User: Arg170 stands out on this target: a positive charge on a strand, with Tyr169 and Leu171 on either side. The target is a BNR repeat protein from Bradyrhizobium, perhaps only one domain of it, and the binder is a 71-residue minibinder.
Target sequence: MIFRNIFDGGVRDHAVMTFTDVATPGEIRRVSNDDWQINACPHHGPSLTVAPNGIYHVAWYTNGKMRKGLFYAHSRDEGRTFSAPMPLGQPGRNPTRPYVLAGPTGTVMVWKEFDGEKTSVQMTISRDDGETWSSPKTISSTTDTSDHPLLVSNGRQAYLSWMTKADGYRLTAIEDQP
Starting binder, the first template: MRDVTWRVIDRKGLTRTAAVRFFEDGRLLGRERAILDLAPGDTDRDFVNKMDAQVMEMAQRFWDDVDEAAQ
How does the binder meet that arginine?

Expert: Through Asp3 on its first strand, which forms a salt bridge with target Arg170 and a hydrogen bond to target Thr172. The same binder strand runs along the target strand, with the backbones of Arg2, Val4 and Trp6 hydrogen-bonded to those of target Ala173, Leu171 and Tyr169. A binder helix adds Val48, Asp52, Val55, Met56 and Gln60. No assay was run: the structures are modelled, and every effect on binding is a model's prediction.

User: Start with Phe23, on the binder's second strand, which only grazes target Arg170. Does F23L compromise binding relative to the template?

Expert: Yes, the model predicts that it does, so the template stays. Leu23 has no lasting contact with the target. Leucine lacks phenylalanine's flat aromatic ring, but the original touch was so slight that the contacts explain little of the loss.

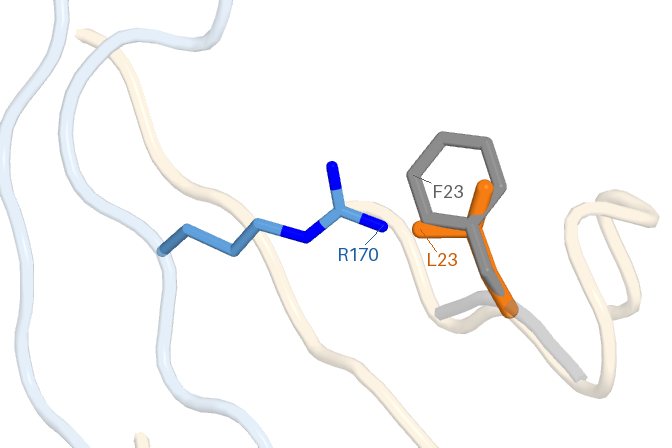
Close-up of F23L, with the old side chain in gray, the new one in orange and target Arg170 in blue. Each close-up shows one of several predicted models, with close polar atoms joined by dashes; the text follows the consensus of the predictions, so the two can differ.

User: Gln60, on the helix, lies against target Arg156. What happens to binding of the target when the binder carries Q60E?

Expert: Binding probably stays about level, and the template is kept. Glu60 gains a modelled salt bridge with Arg156 and a hydrogen bond to target Asn154. The opposite charges suit each other, but the cost of stripping water from them may cancel the benefit.

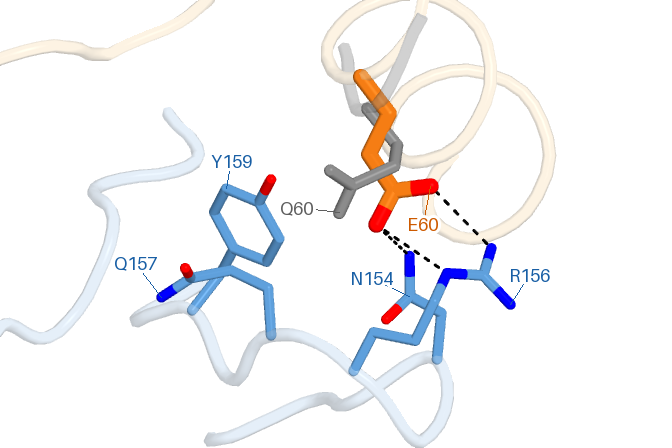
Close-up of Q60E beside target residues Asn154, Arg156, Gln157 and Tyr159.

User: Same position, same template, but a large aromatic. What would you expect Q60W to do to the strength of binding, if anything?

Expert: Weaken it, by a large predicted margin, so this mutant is dropped. Trp60 still lies against Arg156, and the binder's Asp52 picks up a contact with target Leu171. Since contact is not lost, the likelier problem is bulk: tryptophan is much larger than glutamine.

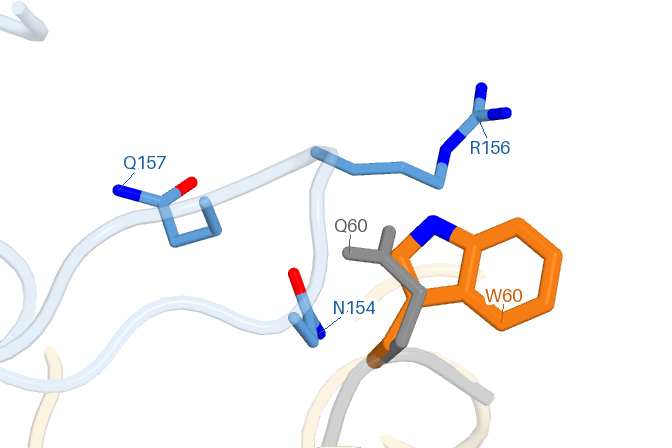
Close-up of Q60W beside target residues Asn154, Arg156 and Gln157.

User: Val55 sits on the helix against target Leu171. Does V55Y compromise binding relative to the template?

Expert: Yes, severely, according to the prediction. The template is unchanged. The model can't place this mutant on the target with any confidence, so its contacts can't be read. Tyrosine is bigger and more polar than valine, which probably makes it a poor partner for Leu171 in the space available.

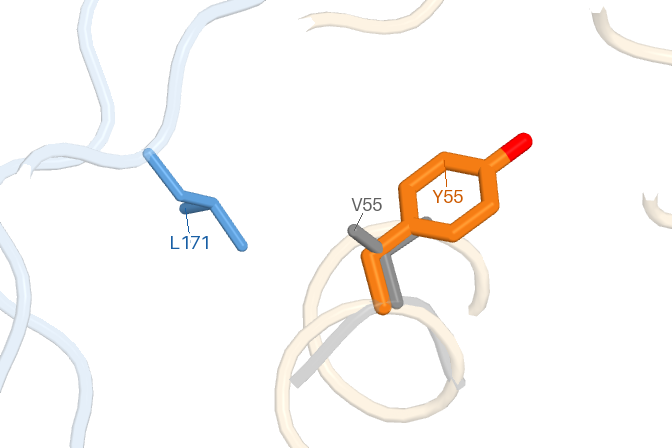
Close-up of V55Y beside target Leu171.

User: Met1, in the loop before the first strand, rests on target Thr172. What happens to binding when the binder carries M1K?

Expert: Binding probably deteriorates, and the template stays. Lys1 makes only a glancing contact with Thr172. The backbone hydrogen bond between the binder's Arg2 and target Ala173 also disappears from the model, though Asp52 gains a contact with Leu171. A likely reason is that lysine's charge prefers water to the close contact methionine made.

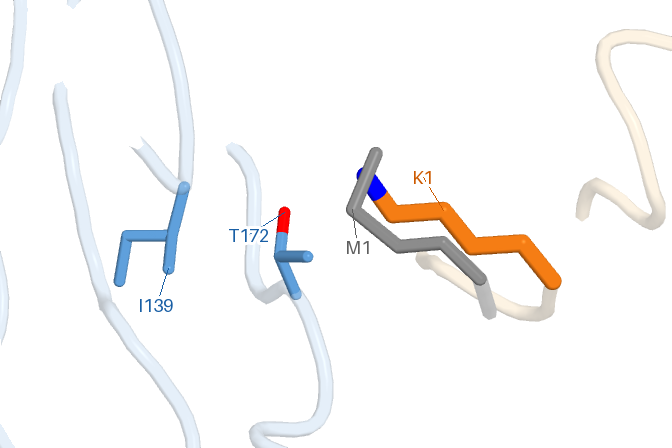
Close-up of M1K beside target residues Ile139 and Thr172.

User: Now a double mutant, R7H with W63F. Arg7, on the first strand, hydrogen-bonds through its side chain to the backbone of target Ala166. Trp63, on the helix, just brushes target Tyr159. What would you expect the pair to do to the strength of binding, if anything?

Expert: Probably strengthen it, so this mutant becomes the new template. Neither His7 nor Phe63 keeps a lasting contact with the target. Elsewhere, Gln60 gains a hydrogen bond to Asn154, while the binder's Val4 loses its side-chain contact with Leu171 but keeps its backbone bond. These changes don't clearly explain the gain, and the pair alone can't say which swap matters.

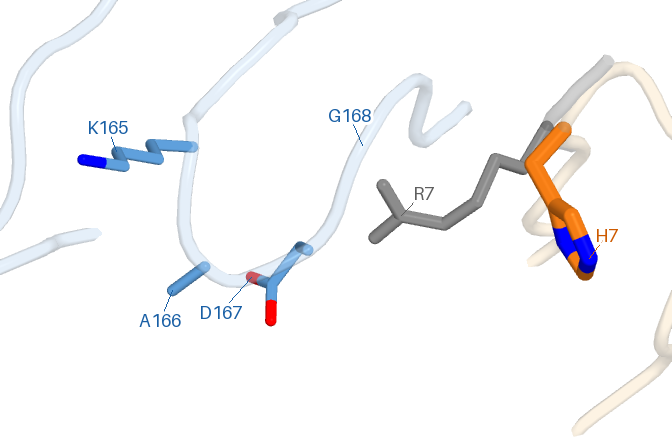
Close-up of R7H beside target residues Lys165, Ala166, Asp167 and Gly168.

User: Then separate them. The template now has His7, without a steady target contact, and Phe63. Does H7R, which restores the arginine, compromise binding relative to the template?

Expert: No, it is predicted to match it, and the template stays. Arg7 merely skims Lys165, Ala166, Asp167 and Gly168 on the target. This mutant is the starting design plus W63F alone, so W63F appears to carry most of the earlier gain. Why it helps remains unclear, since Phe63 has no steady contact with the target.

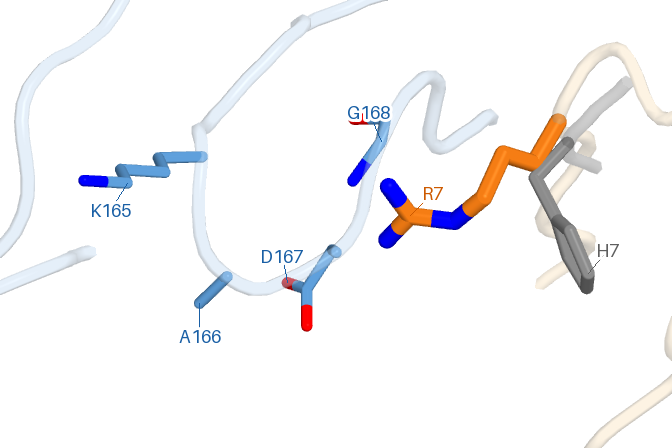
Close-up of H7R beside target residues Lys165, Ala166, Asp167 and Gly168.

User: Next, W6F together with V48E. Trp6, on the first strand, pairs backbone to backbone with target Tyr169 and also lies against it; Val48, on the helix, touches the same tyrosine. What happens to binding?

Expert: Binding probably deteriorates, so the template is kept. Phe6 preserves both kinds of contact with Tyr169. Glu48 still touches that tyrosine and adds a hydrogen bond to it, but sits near target Asp147, another negative charge. That repulsion is a plausible cause, though the smaller ring at position 6 could contribute too.

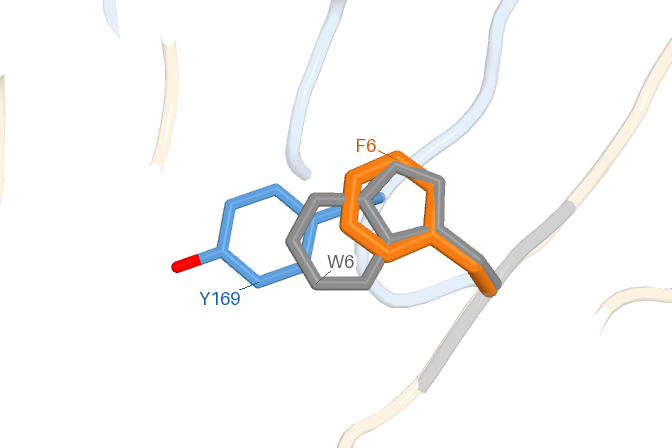
Close-up of W6F beside target Tyr169.

User: Another pair, both on the helix: E57K and Q60N. Glu57 only brushes target Asn154, while Gln60 hydrogen-bonds to Asn154 and lies against Arg156. What would you expect these swaps to do to the strength of binding, if anything?

Expert: Probably weaken it greatly; the template doesn't change. Asn60 keeps both of glutamine's contacts, while Lys57 has no steady one. Reversing the charge at position 57 is a natural suspect, but the swaps came together and the contacts don't account for so large a loss.

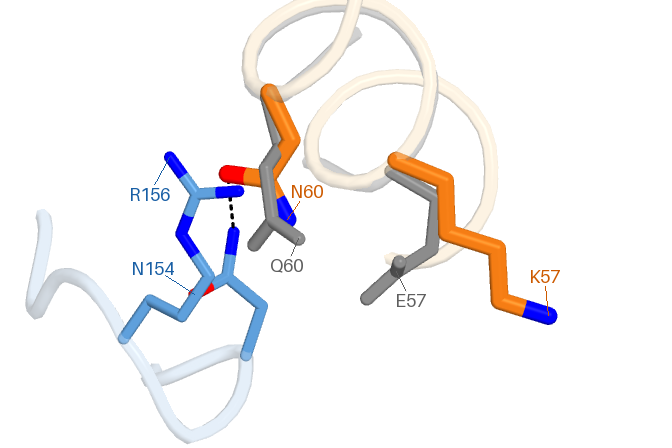
Close-up of E57K and Q60N beside target residues Asn154 and Arg156.

User: Asp52, on the helix, hydrogen-bonds to target Ser161 and touches Leu171. Does D52T compromise binding relative to the template?

Expert: No, it's a predicted improvement, and the mutant becomes the new template. Thr52 gives up the hydrogen bond to Ser161, keeps the contact with Leu171 and adds one with target Val152. Threonine has a methyl group and no charge, which probably suits these two greasy neighbors better than aspartate does.

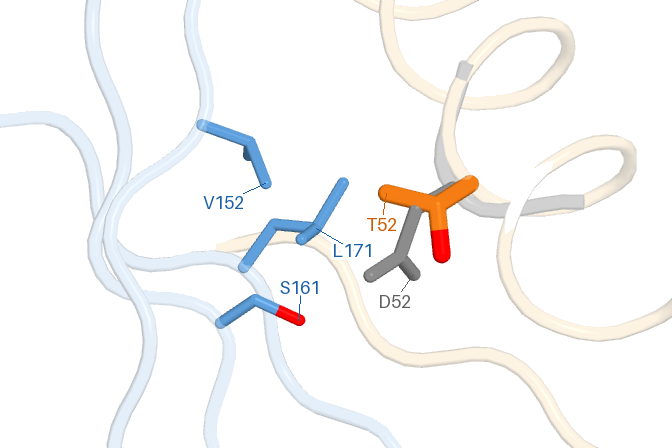
Close-up of D52T beside target residues Val152, Ser161 and Leu171.

User: Back to Arg170. Asp3 holds it with a salt bridge and also hydrogen-bonds to Thr172. What happens to binding when the binder carries D3E?

Expert: Binding probably stays about level, so the template stays as it is. Glu3 reproduces the salt bridge, the hydrogen bond and the contacts with both target residues. Glutamate has the same negative charge on a slightly longer side chain, which likely explains the tie.

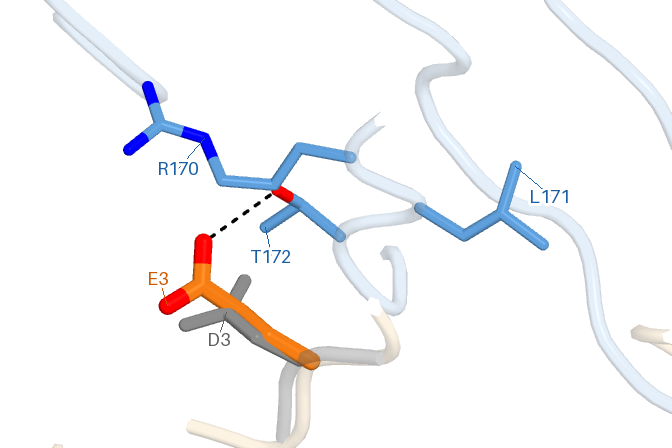
Close-up of D3E beside target residues Arg170, Leu171 and Thr172.

User: Two swaps on the first strand: R2Q and T5V. Arg2 pairs through its backbone with target Ala173, and Thr5 lies against Arg170. What would you expect them to do to the strength of binding, if anything?

Expert: Probably weaken it, so the template holds. Gln2 keeps the backbone bond and Val5 still touches Arg170, so the contacts don't show where the loss comes from. Nor can it be pinned on either swap.

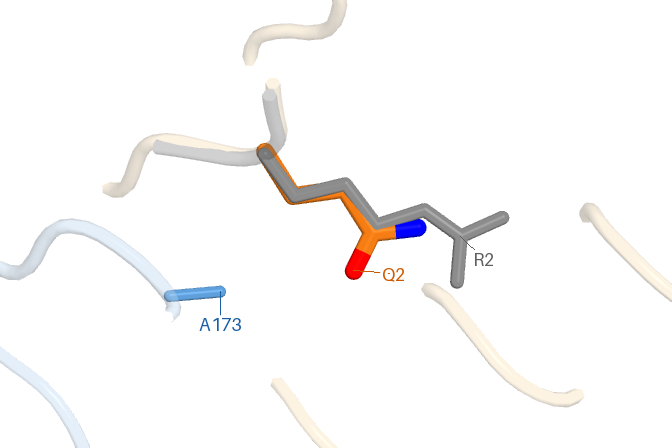
Close-up of R2Q beside target Ala173.

User: With Thr52 now in the template, try H7R here as well. His7 still has no steady target contact. Does the swap compromise binding relative to the template?

Expert: No, it is predicted to match it once more, and the template keeps His7. Arg7 regains a side-chain hydrogen bond to the backbone of Ala166. That bond seems to add little, perhaps because arginine gives up contact with water to make it.

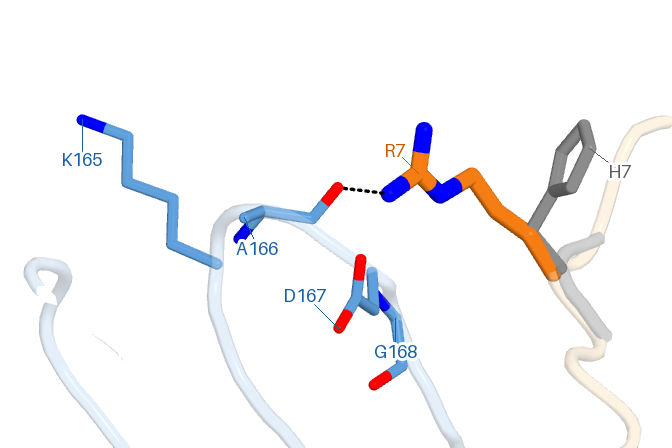
Close-up of H7R, on the template with Thr52, beside target residues Lys165, Ala166, Asp167 and Gly168.

User: Val4, in the middle of the first strand, pairs through its backbone with target Leu171. What happens to binding when the binder carries V4K?

Expert: Binding probably deteriorates badly, and the template is retained. Lys4 keeps the backbone bond and touches both Tyr159 and Leu171. But the model loses Arg2's backbone bond with Ala173 and Asp3's hydrogen bond to Thr172, and the binder's Met56 trades Ser153 for Asn154. A long, charged side chain is probably a poor fit beside Leu171.

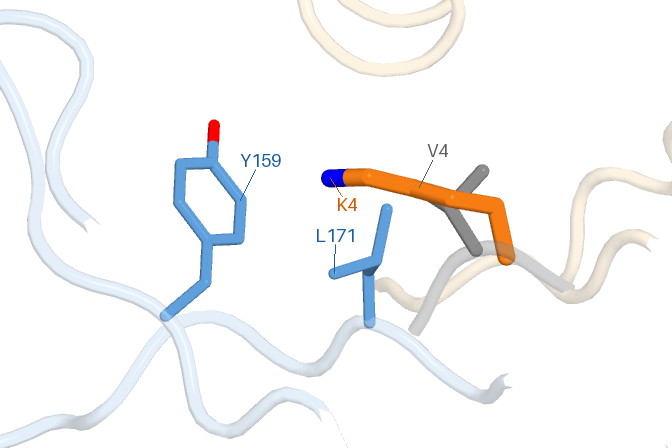
Close-up of V4K beside target residues Tyr159 and Leu171.

User: Gln60 again, hydrogen-bonded to Asn154 and resting on Arg156. What would you expect Q60Y to do to the strength of binding, if anything?

Expert: Probably weaken it, so the template stands. Tyr60 hydrogen-bonds to Arg156 and lies against it, but the bond to Asn154 is gone, as is the salt bridge between the binder's Asp64 and Arg156. As with tryptophan, the ring's bulk is the likely trouble.

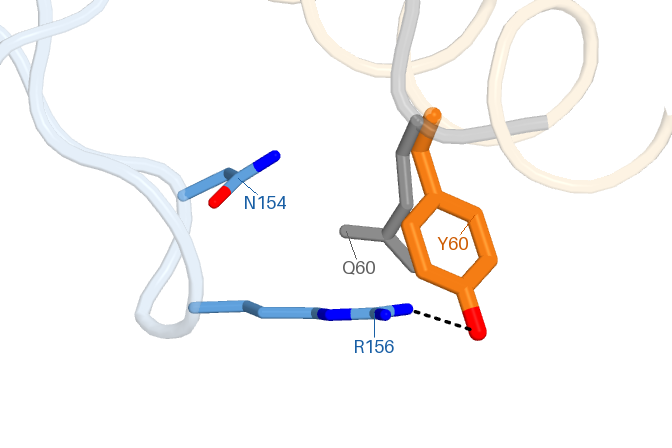
Close-up of Q60Y beside target residues Asn154 and Arg156.

User: Which design comes out best overall?

Expert: The template carrying R7H, W63F and D52T, predicted to bind far better than the starting design, with a confidently modelled interface.
Final binder: MRDVTWHVIDRKGLTRTAAVRFFEDGRLLGRERAILDLAPGDTDRDFVNKMTAQVMEMAQRFFDDVDEAAQ

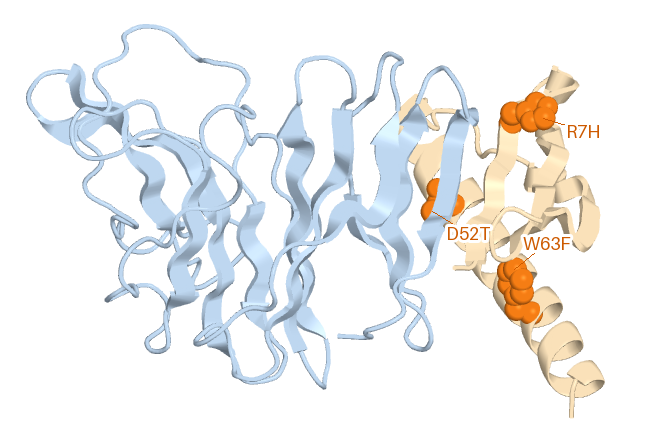
The whole final complex, with the target in pale blue, the binder in pale orange and the side chains that differ from the start as orange spheres.

User: So what does this target want from a binder?

Expert: The predictions favor a strand that pairs with target residues 169 to 173, backed by a helix. On the strand, position 3 should be acidic to hold Arg170; aspartate and glutamate serve equally well. Position 4 favors valine over lysine beside Leu171, and position 1 favors methionine over lysine near Thr172. Position 7 is tolerant: arginine and histidine come out level.

On the helix, small side chains suit the area around Leu171: valine at 55, not tyrosine, and threonine rather than aspartate at 52. Position 60 needs a polar side chain without a bulky ring. Glutamine works, glutamate matched it in the starting design, and tryptophan and tyrosine both lose. Away from direct contact, phenylalanine is favored over tryptophan at 63 and over leucine at 23, for reasons the contacts don't reveal.

Some lessons stay tentative because swaps were paired. Avoiding a negative charge at 48, near Asp147, and a positive one at 57 looks prudent, but neither was tested alone. The same goes for keeping Arg2, Thr5 and Trp6. Throughout, an extra modelled hydrogen bond or salt bridge is no guarantee of stronger predicted binding.